A small binder for a Vibrio IclR regulator, swap by swap

A tyrosine on a short helical stretch marks this site on an IclR family transcriptional regulator from Vibrio, offering both a ring to lean on and a hydroxyl for hydrogen bonding. The site also takes in a largely hydrophobic strand, a helix face and loops carrying charged side chains.

The target sequence is: MRSQVGDRLPLAATGVGKALMLDMPKMEWQRLISNQTILDVEQMMNRMDQYAKGGYSFDLEDNDDLVRCVAVPIRNKNGNIIAAISVTSIKDYMDDQRMKELIPIIQSYSEEISKQLN

The starting design, a 70-residue minibinder, is: MTPEEERELLRQARKAAREIIEANRRRGLPPPSEEQIRALERMAERAARAGFSVELDPDGLLIVHPRIRR

Computed backbone of the complex, before any changes:
Amino acid sequence: MRSQVGDRLPLAATGVGKALMLDMPKMEWQRLISNQTILDVEQMMNRMDQYAKGGYSFDLEDNDDLVRCVAVPIRNKNGNIIAAISVTSIKDYMDDQRMKELIPIIQSYSEEISKQLN
Amino acid sequence: MTPEEERELLRQARKAAREIIEANRRRGLPPPSEEQIRALERMAERAARAGFSVELDPDGLLIVHPRIRR
Repeated sequence: MRSQVGDRLPLAATGVGKALMLDMPKMEWQRLISNQTILDVEQMMNRMDQYAKGGYSFDLEDNDDLVRCVAVPIRNKNGNIIAAISVTSIKDYMDDQRMKELIPIIQSYSEEISKQLN
Repeated sequence: MTPEEERELLRQARKAAREIIEANRRRGLPPPSEEQIRALERMAERAARAGFSVELDPDGLLIVHPRIRR
């Protein structure tokens, strides 16, 4: 991952990065996902559809067999995504049920951040 | 992002982290193994190199507070 080189982050490689991508056109998702050789393009495109509808993203052992992540975007007053926040932990702490529980919890904090922004 | 907006983002993110970490402690799960801790440390290092703000807690929870990138 080379976030400090050029003007681009390797967004599709991380849960936080995918949360920053949610409002992009599907063509941009496909471009960014295809640049990541460890990702199944069709599978990840399907996941991105679900994430965009739900306002969250997951990392499901995409980077490490032991690690999972739940991320959500943070939006400014105009509704534009300006940042993202994530919770990352070992998968033993992040089973499927816990991942689902964390979505609204983290979204609640994201909404509070949005209220505090001008 | 203004400096004021960044400070508020970090304040709320740390507040969320404390509540999530505390809830995990109440779940009574075994502490992470050394292998699991090393996996979290690798993820933290990768996130930090990518320019994200990272916290690692003794219970193995990693919170990433991303900066805006273009």

Every structure and every effect on binding here comes from computation, not experiment. Each mutant is built on the best design so far, the working design, and compared with it.

Is the Q36D/I63L mutant worse at binding than the starting design? Yes, it is predicted to be far worse. The binder's Gln36, in its second helix, rests on target Ile90 and hydrogen bonds to Asp92, while its strand residue Ile63 touches target Val87. The mutant cannot be placed reliably, so its contacts offer no explanation, and both swaps are dropped.

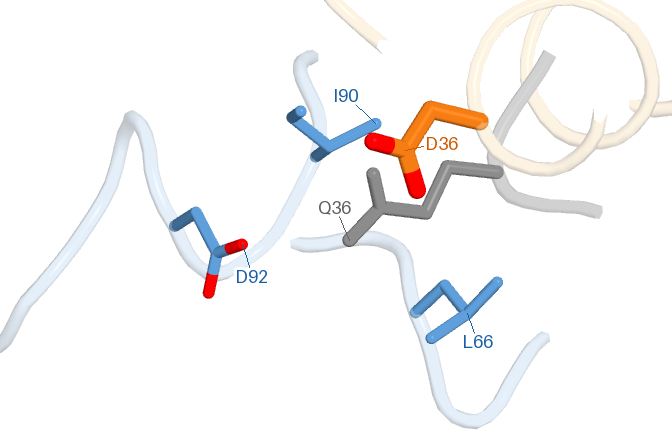
Q36D near target Leu66, Ile90 and Asp92, with the old side chain gray, the new one orange and target residues blue. Each close-up shows one of several predicted models, with close polar atoms joined by dashes; the text follows the consensus of the predictions, so the two can differ.

How does I20L/M43Q/A50G/I63L alter the way the binder recognises the target? Predicted recognition improves. Position 20, in the first helix, moves from target Val87 and Leu102 to Tyr109. In the second helix, Gln43 keeps methionine's contact with target Val67 and adds a hydrogen bond to Asp59, while position 50 still only grazes target Leu9. The binder's Leu63 stays on Val87. The new polar contact may help, but no swap is isolated, and all four enter the working design.

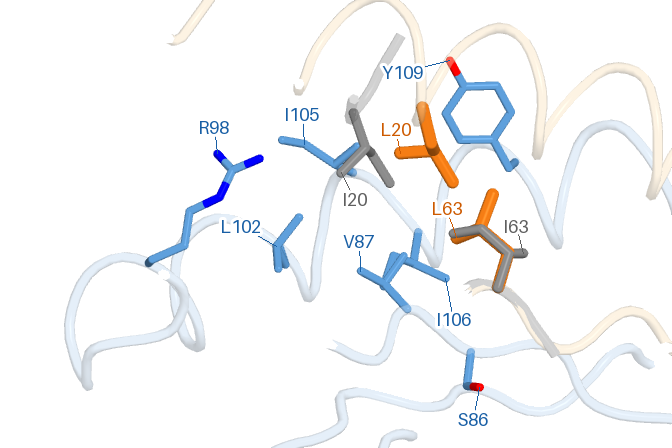
I20L and I63L, with target residues including Val87, Leu102 and Tyr109.

Is E35A/Q36D an improvement or a regression? A large predicted regression, so it is discarded. Ala35 hardly reaches target Leu66, which glutamate lay against, and Asp36 keeps target Ile90 but loses the hydrogen bond to Asp92. The binder also shifts, and its Arg27 releases the backbone of Tyr93, the target's landmark tyrosine.

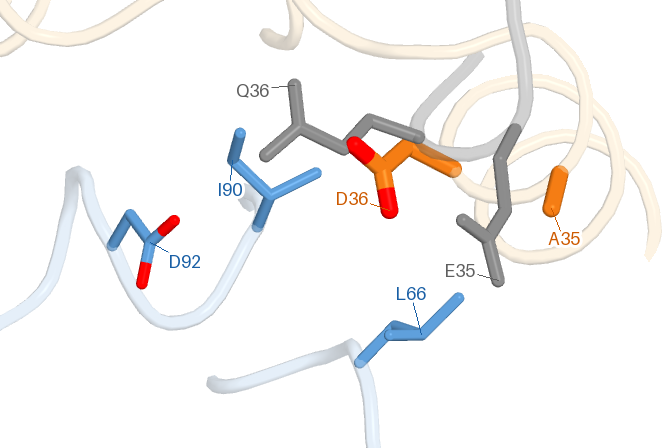
E35A and Q36D beside target Leu66, Ile90 and Asp92.

Does A39T bind worse than the working design? Yes, far worse in the prediction, with no dependable bound structure. In the starting design, this second-helix alanine sits against target Leu66. Threonine is bulkier and less comfortable in a helix, either of which could be the trouble. Alanine stays.

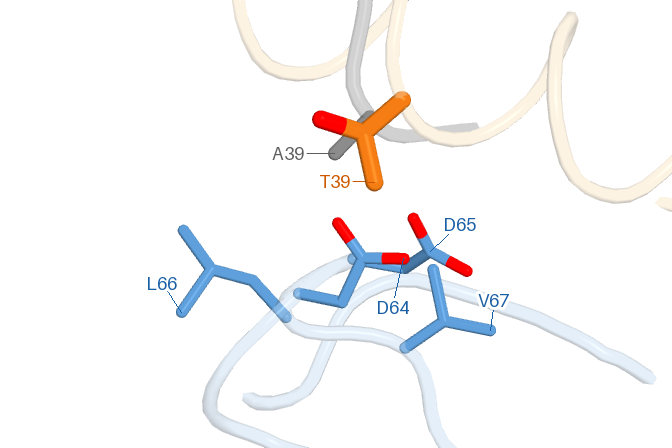
A39T beside target Asp64, Asp65, Leu66 and Val67.

What does L29F/E35G/R46M do to recognition? It is predicted to worsen. Phe29, in the binder's loop, lies on target Tyr93 as leucine did, Gly35 largely lets go of target Leu66, and Met46, like the arginine before it, only skims the target. Glycine may loosen the second helix, though the contacts single out no cause. None is kept.

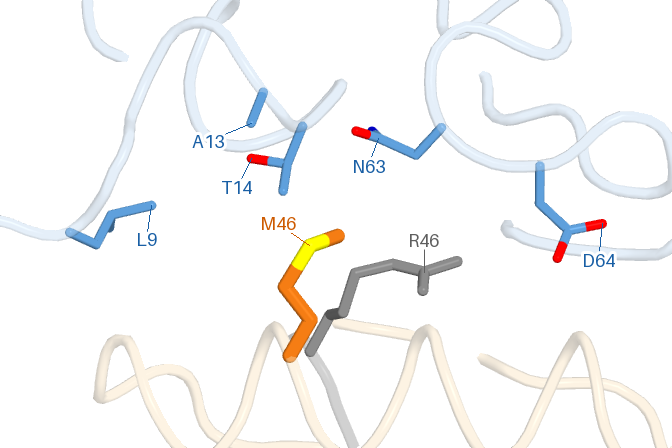
R46M, with target residues including Thr14, Asn63 and Asp64.

Is Q36E/G50A/L63I a step forward or back for binding? A predicted step back, so the working design stands. The reversions at 50 and 63 keep the same target partners. Glu36 still touches target Ile90, but replaces the hydrogen bond to Asp92 with a nearby like charge, a plausible cost in this setting.

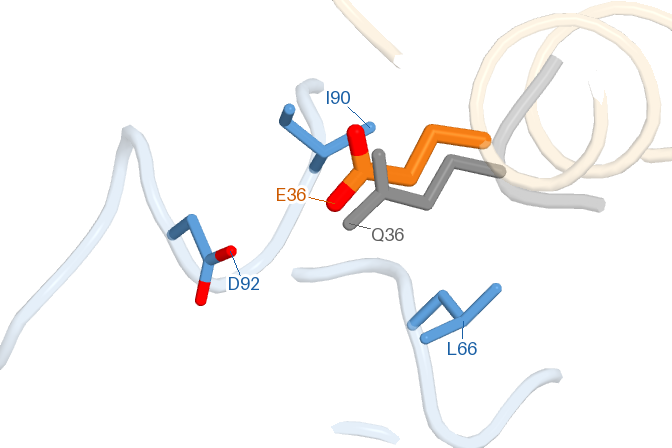
Q36E beside target Leu66, Ile90 and Asp92.

Is A13V/E35A worse at binding than the working design? No, it is predicted to be better, and both swaps are kept. Ala13, in the first helix, scarcely reached target Ile113, whereas the larger valine meets Tyr109. The binder shifts, bringing the start of that helix onto target Ile113 and Gln116 and away from Leu117. Ala35 gives up most of the contact with target Leu66, which appears dispensable here.

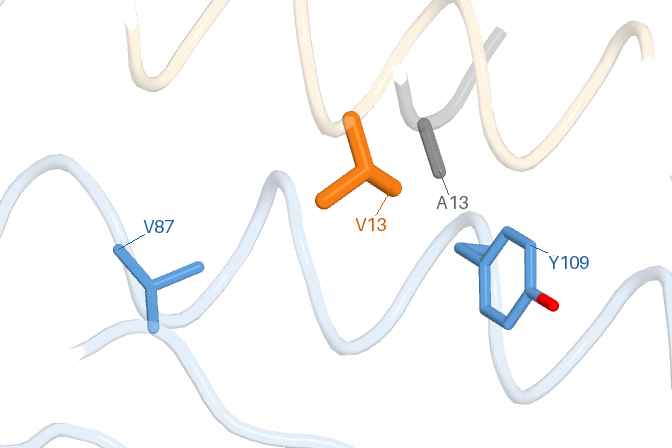
A13V near target Val87 and Tyr109, with the old binder laid onto the new pose.

How does F52I change recognition? It improves in the model, and Ile52 is carried forward. This loop position surrenders packing against target Val16 and Ala84 and now just brushes Arg8. Meanwhile the binder resettles, with its Glu8 and Leu9 on target Leu117 and its Leu9 also on Ile74. The gain may come from that new seating, since the local contacts do not explain it.

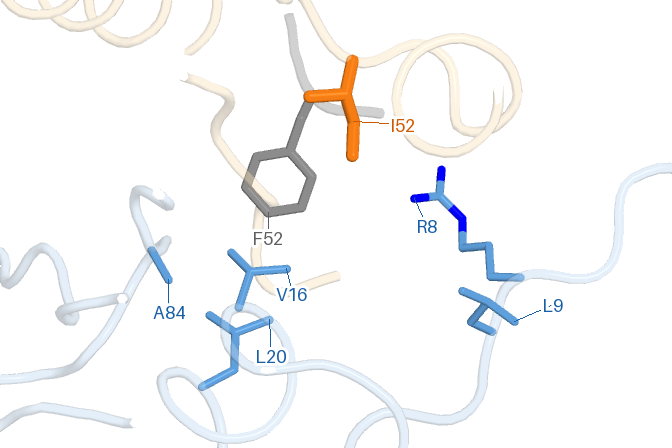
F52I among target Arg8, Leu9, Val16, Leu20 and Ala84.

Is Q36D alone an improvement or a regression? A large regression in predicted binding, so glutamine stays. Asp36 still touches target Ile90, but the hydrogen bond to Asp92 gives way to two neighbouring negative charges. Repulsion probably contributes in this pose, and the binder also loses contacts with target Tyr93, Ser86 and Ile81.

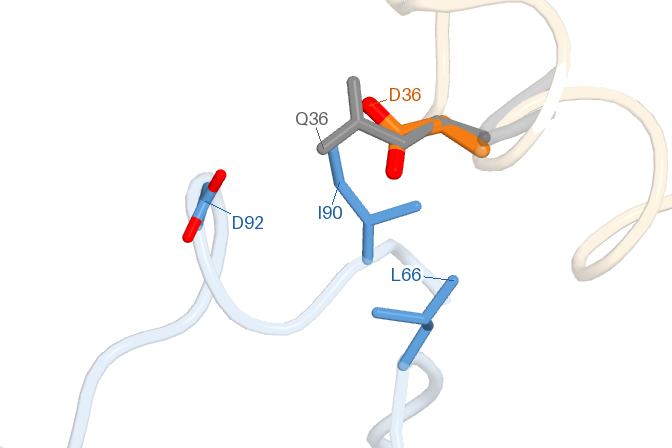
Q36D beside target Leu66, Ile90 and Asp92.

Is the R42V mutant a poorer binder? Yes, it is predicted to be much poorer and is set aside. Arg42, on the second helix, forms a salt bridge with target Asp64. Short, uncharged valine finds no lasting partner, which suggests that the charge pair matters to this design.

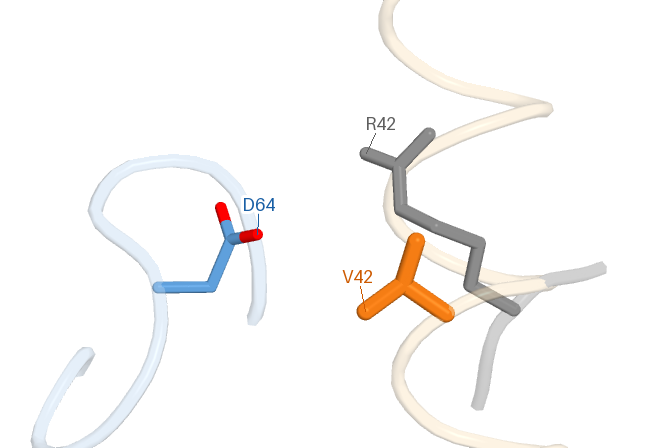
R42V beside target Asp64.

How does Q36R/L63S/H65S/I68L affect recognition? Predicted recognition worsens sharply, and nothing is kept. In the working design, Gln36 bonds to target Asp92, Leu63 and His65 pair through their backbones with target Thr88 and Ser86, and Ile68 makes only glancing contact. Serines could strip packing from that strand, but without a trustworthy pose the blame cannot be assigned.

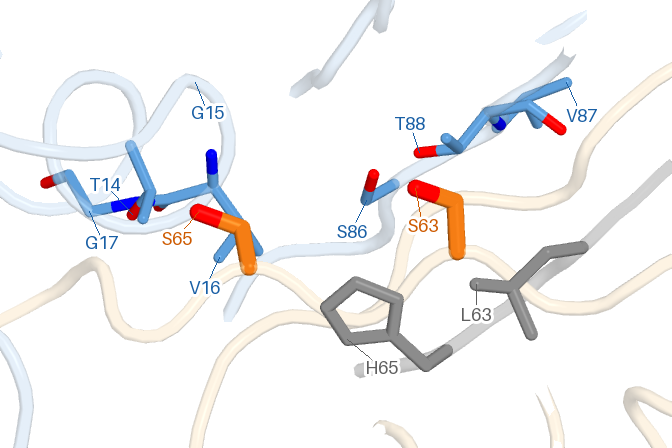
H65S and L63S near target Val16, Ser86 and Thr88, with the mutant laid onto the earlier design's pose.

Is L20R/L29V a gain or a loss for binding? A heavy predicted loss, again with no reliable placement. The binder's Leu20 and Leu29 cover target Tyr109 and Tyr93 respectively. Arginine would bring charge into largely hydrophobic surroundings, and valine would shorten the loop's reach. Either could hurt, and both leucines remain.

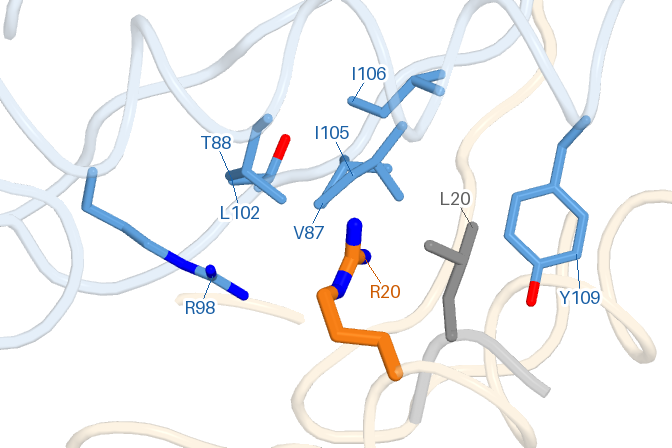
L20R near target Leu102, Ile105 and Tyr109, with the mutant laid onto the earlier design's pose.

Does Q36D/L63I bind worse than the working design? Yes, far worse by prediction, and it is dropped. Asp36 holds target Ile90 without the Asp92 hydrogen bond. Ile63 touches target Val87 in place of leucine's packing and backbone pairing with Thr88, and the binder's Leu61 loses target Ser89 and Tyr93, so a disturbed strand may share the blame.

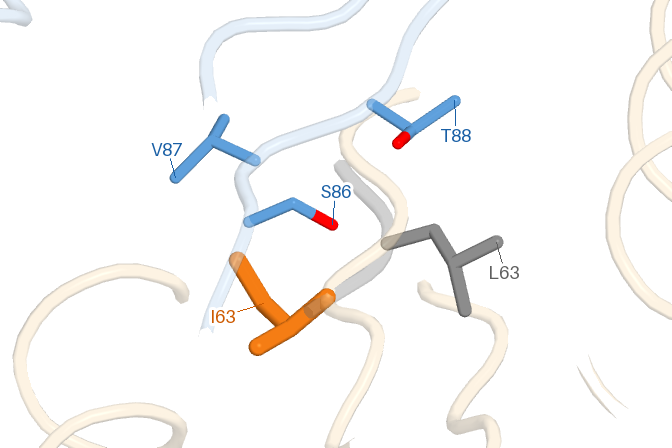
L63I beside target Ser86, Val87 and Thr88.

What happens to recognition with Q36N/L63R? It is computed to worsen greatly, so neither swap survives. Arg63 preserves the backbone pairing with target Thr88 but not leucine's packing. Asn36, shorter than glutamine, touches target Ile90 yet misses the Asp92 bond, suggesting that this bond depends on reach as well as chemistry.

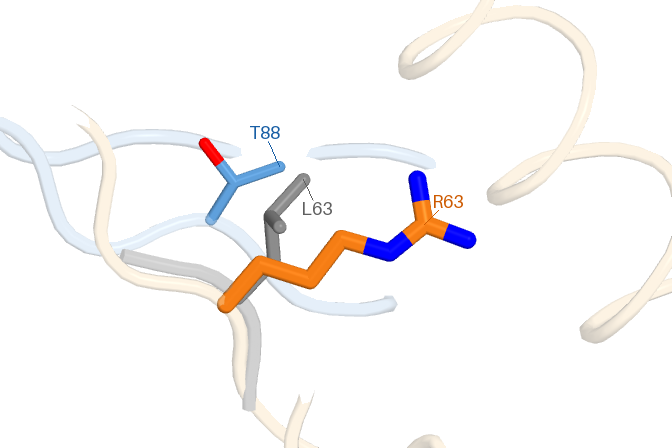
L63R beside target Thr88.

Is P66V an improvement or a regression? Neither, as predicted binding is on par. Proline at this strand position only grazes target Val16, Ala84 and Ile85, and valine is similarly loose against Ala83, Ala84 and Ile85. The working design keeps proline.

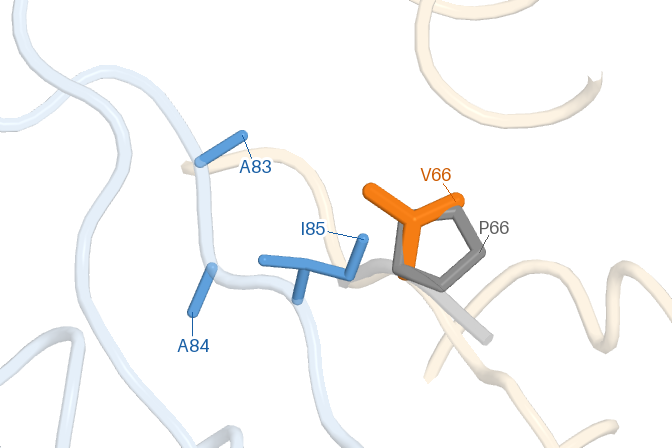
P66V beside target Ala83, Ala84 and Ile85.

Is Q36D/I52D/P66V worse at binding than the working design? No, it is predicted to be better, and all three swaps are adopted. Asp52 forms a salt bridge with target Arg8, which isoleucine merely brushed, and Val66 now settles on target Ile85. Asp36 keeps target Ile90 and again loses the Asp92 bond. Since Q36D alone was harmful and P66V alone neutral, the salt bridge is a likely contributor, but I52D is never tested separately.

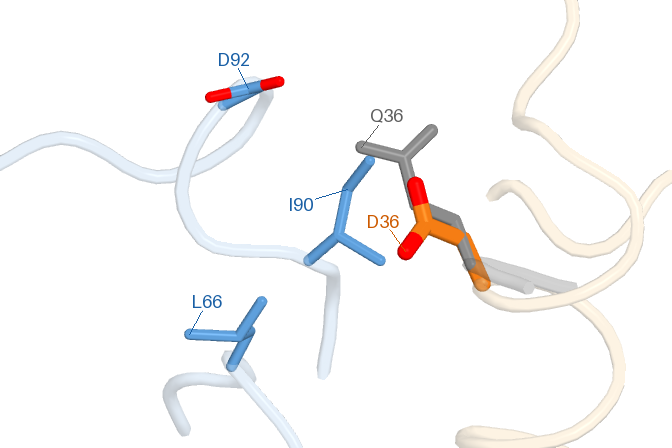
Q36D beside target Leu66, Ile90 and Asp92.

That mutant is the best design overall, predicted to bind far better than the start. Its sequence is: MTPEEERELLRQVRKAARELIEANRRRGLPPPSEADIRALERQAERAARGGDSVELDPDGLLLVHVRIRR

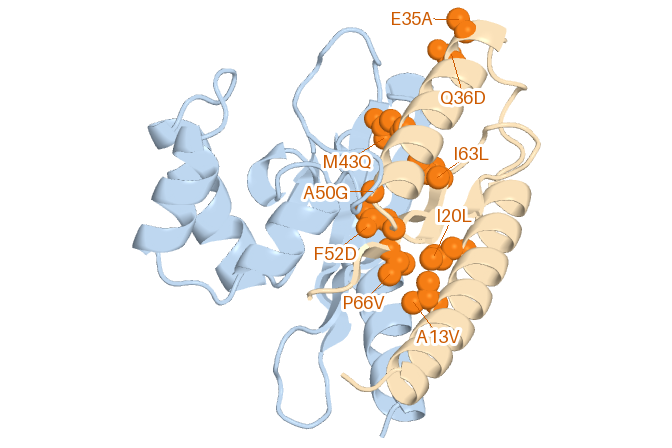
The final complex, with the target pale blue, the binder pale orange and side chains that differ from the start as orange spheres.

The predictions favor a binder that lays a strand along the target's own, with binder positions 63, 65, 67 and 69 pairing with the backbone of target Thr88, Ser86, Ala84 and Ile82. Nonpolar side chains accompany that pairing, with leucine at 63 and valines at 64 and 66. The target's tyrosines are covered by leucines, Tyr109 from position 20 and Tyr93 from position 29. Complementary charges suit the target's loops: an aspartate at 52 for Arg8, and a second-helix arginine for the acidic loop. Arg42 serves target Asp64 along the way, while the final design pairs Arg46 with target Asp65.

The predictions disfavor threonine at 39 and valine at 42, and prefer isoleucine to phenylalanine at 52. Arginine at 20 or 63 and serines in the strand also fare badly, though only tested alongside other swaps. At 36, glutamine is the safer choice opposite target Asp92, because every mutant that replaces it is predicted to bind worse except the one that also brings Asp52 and Val66.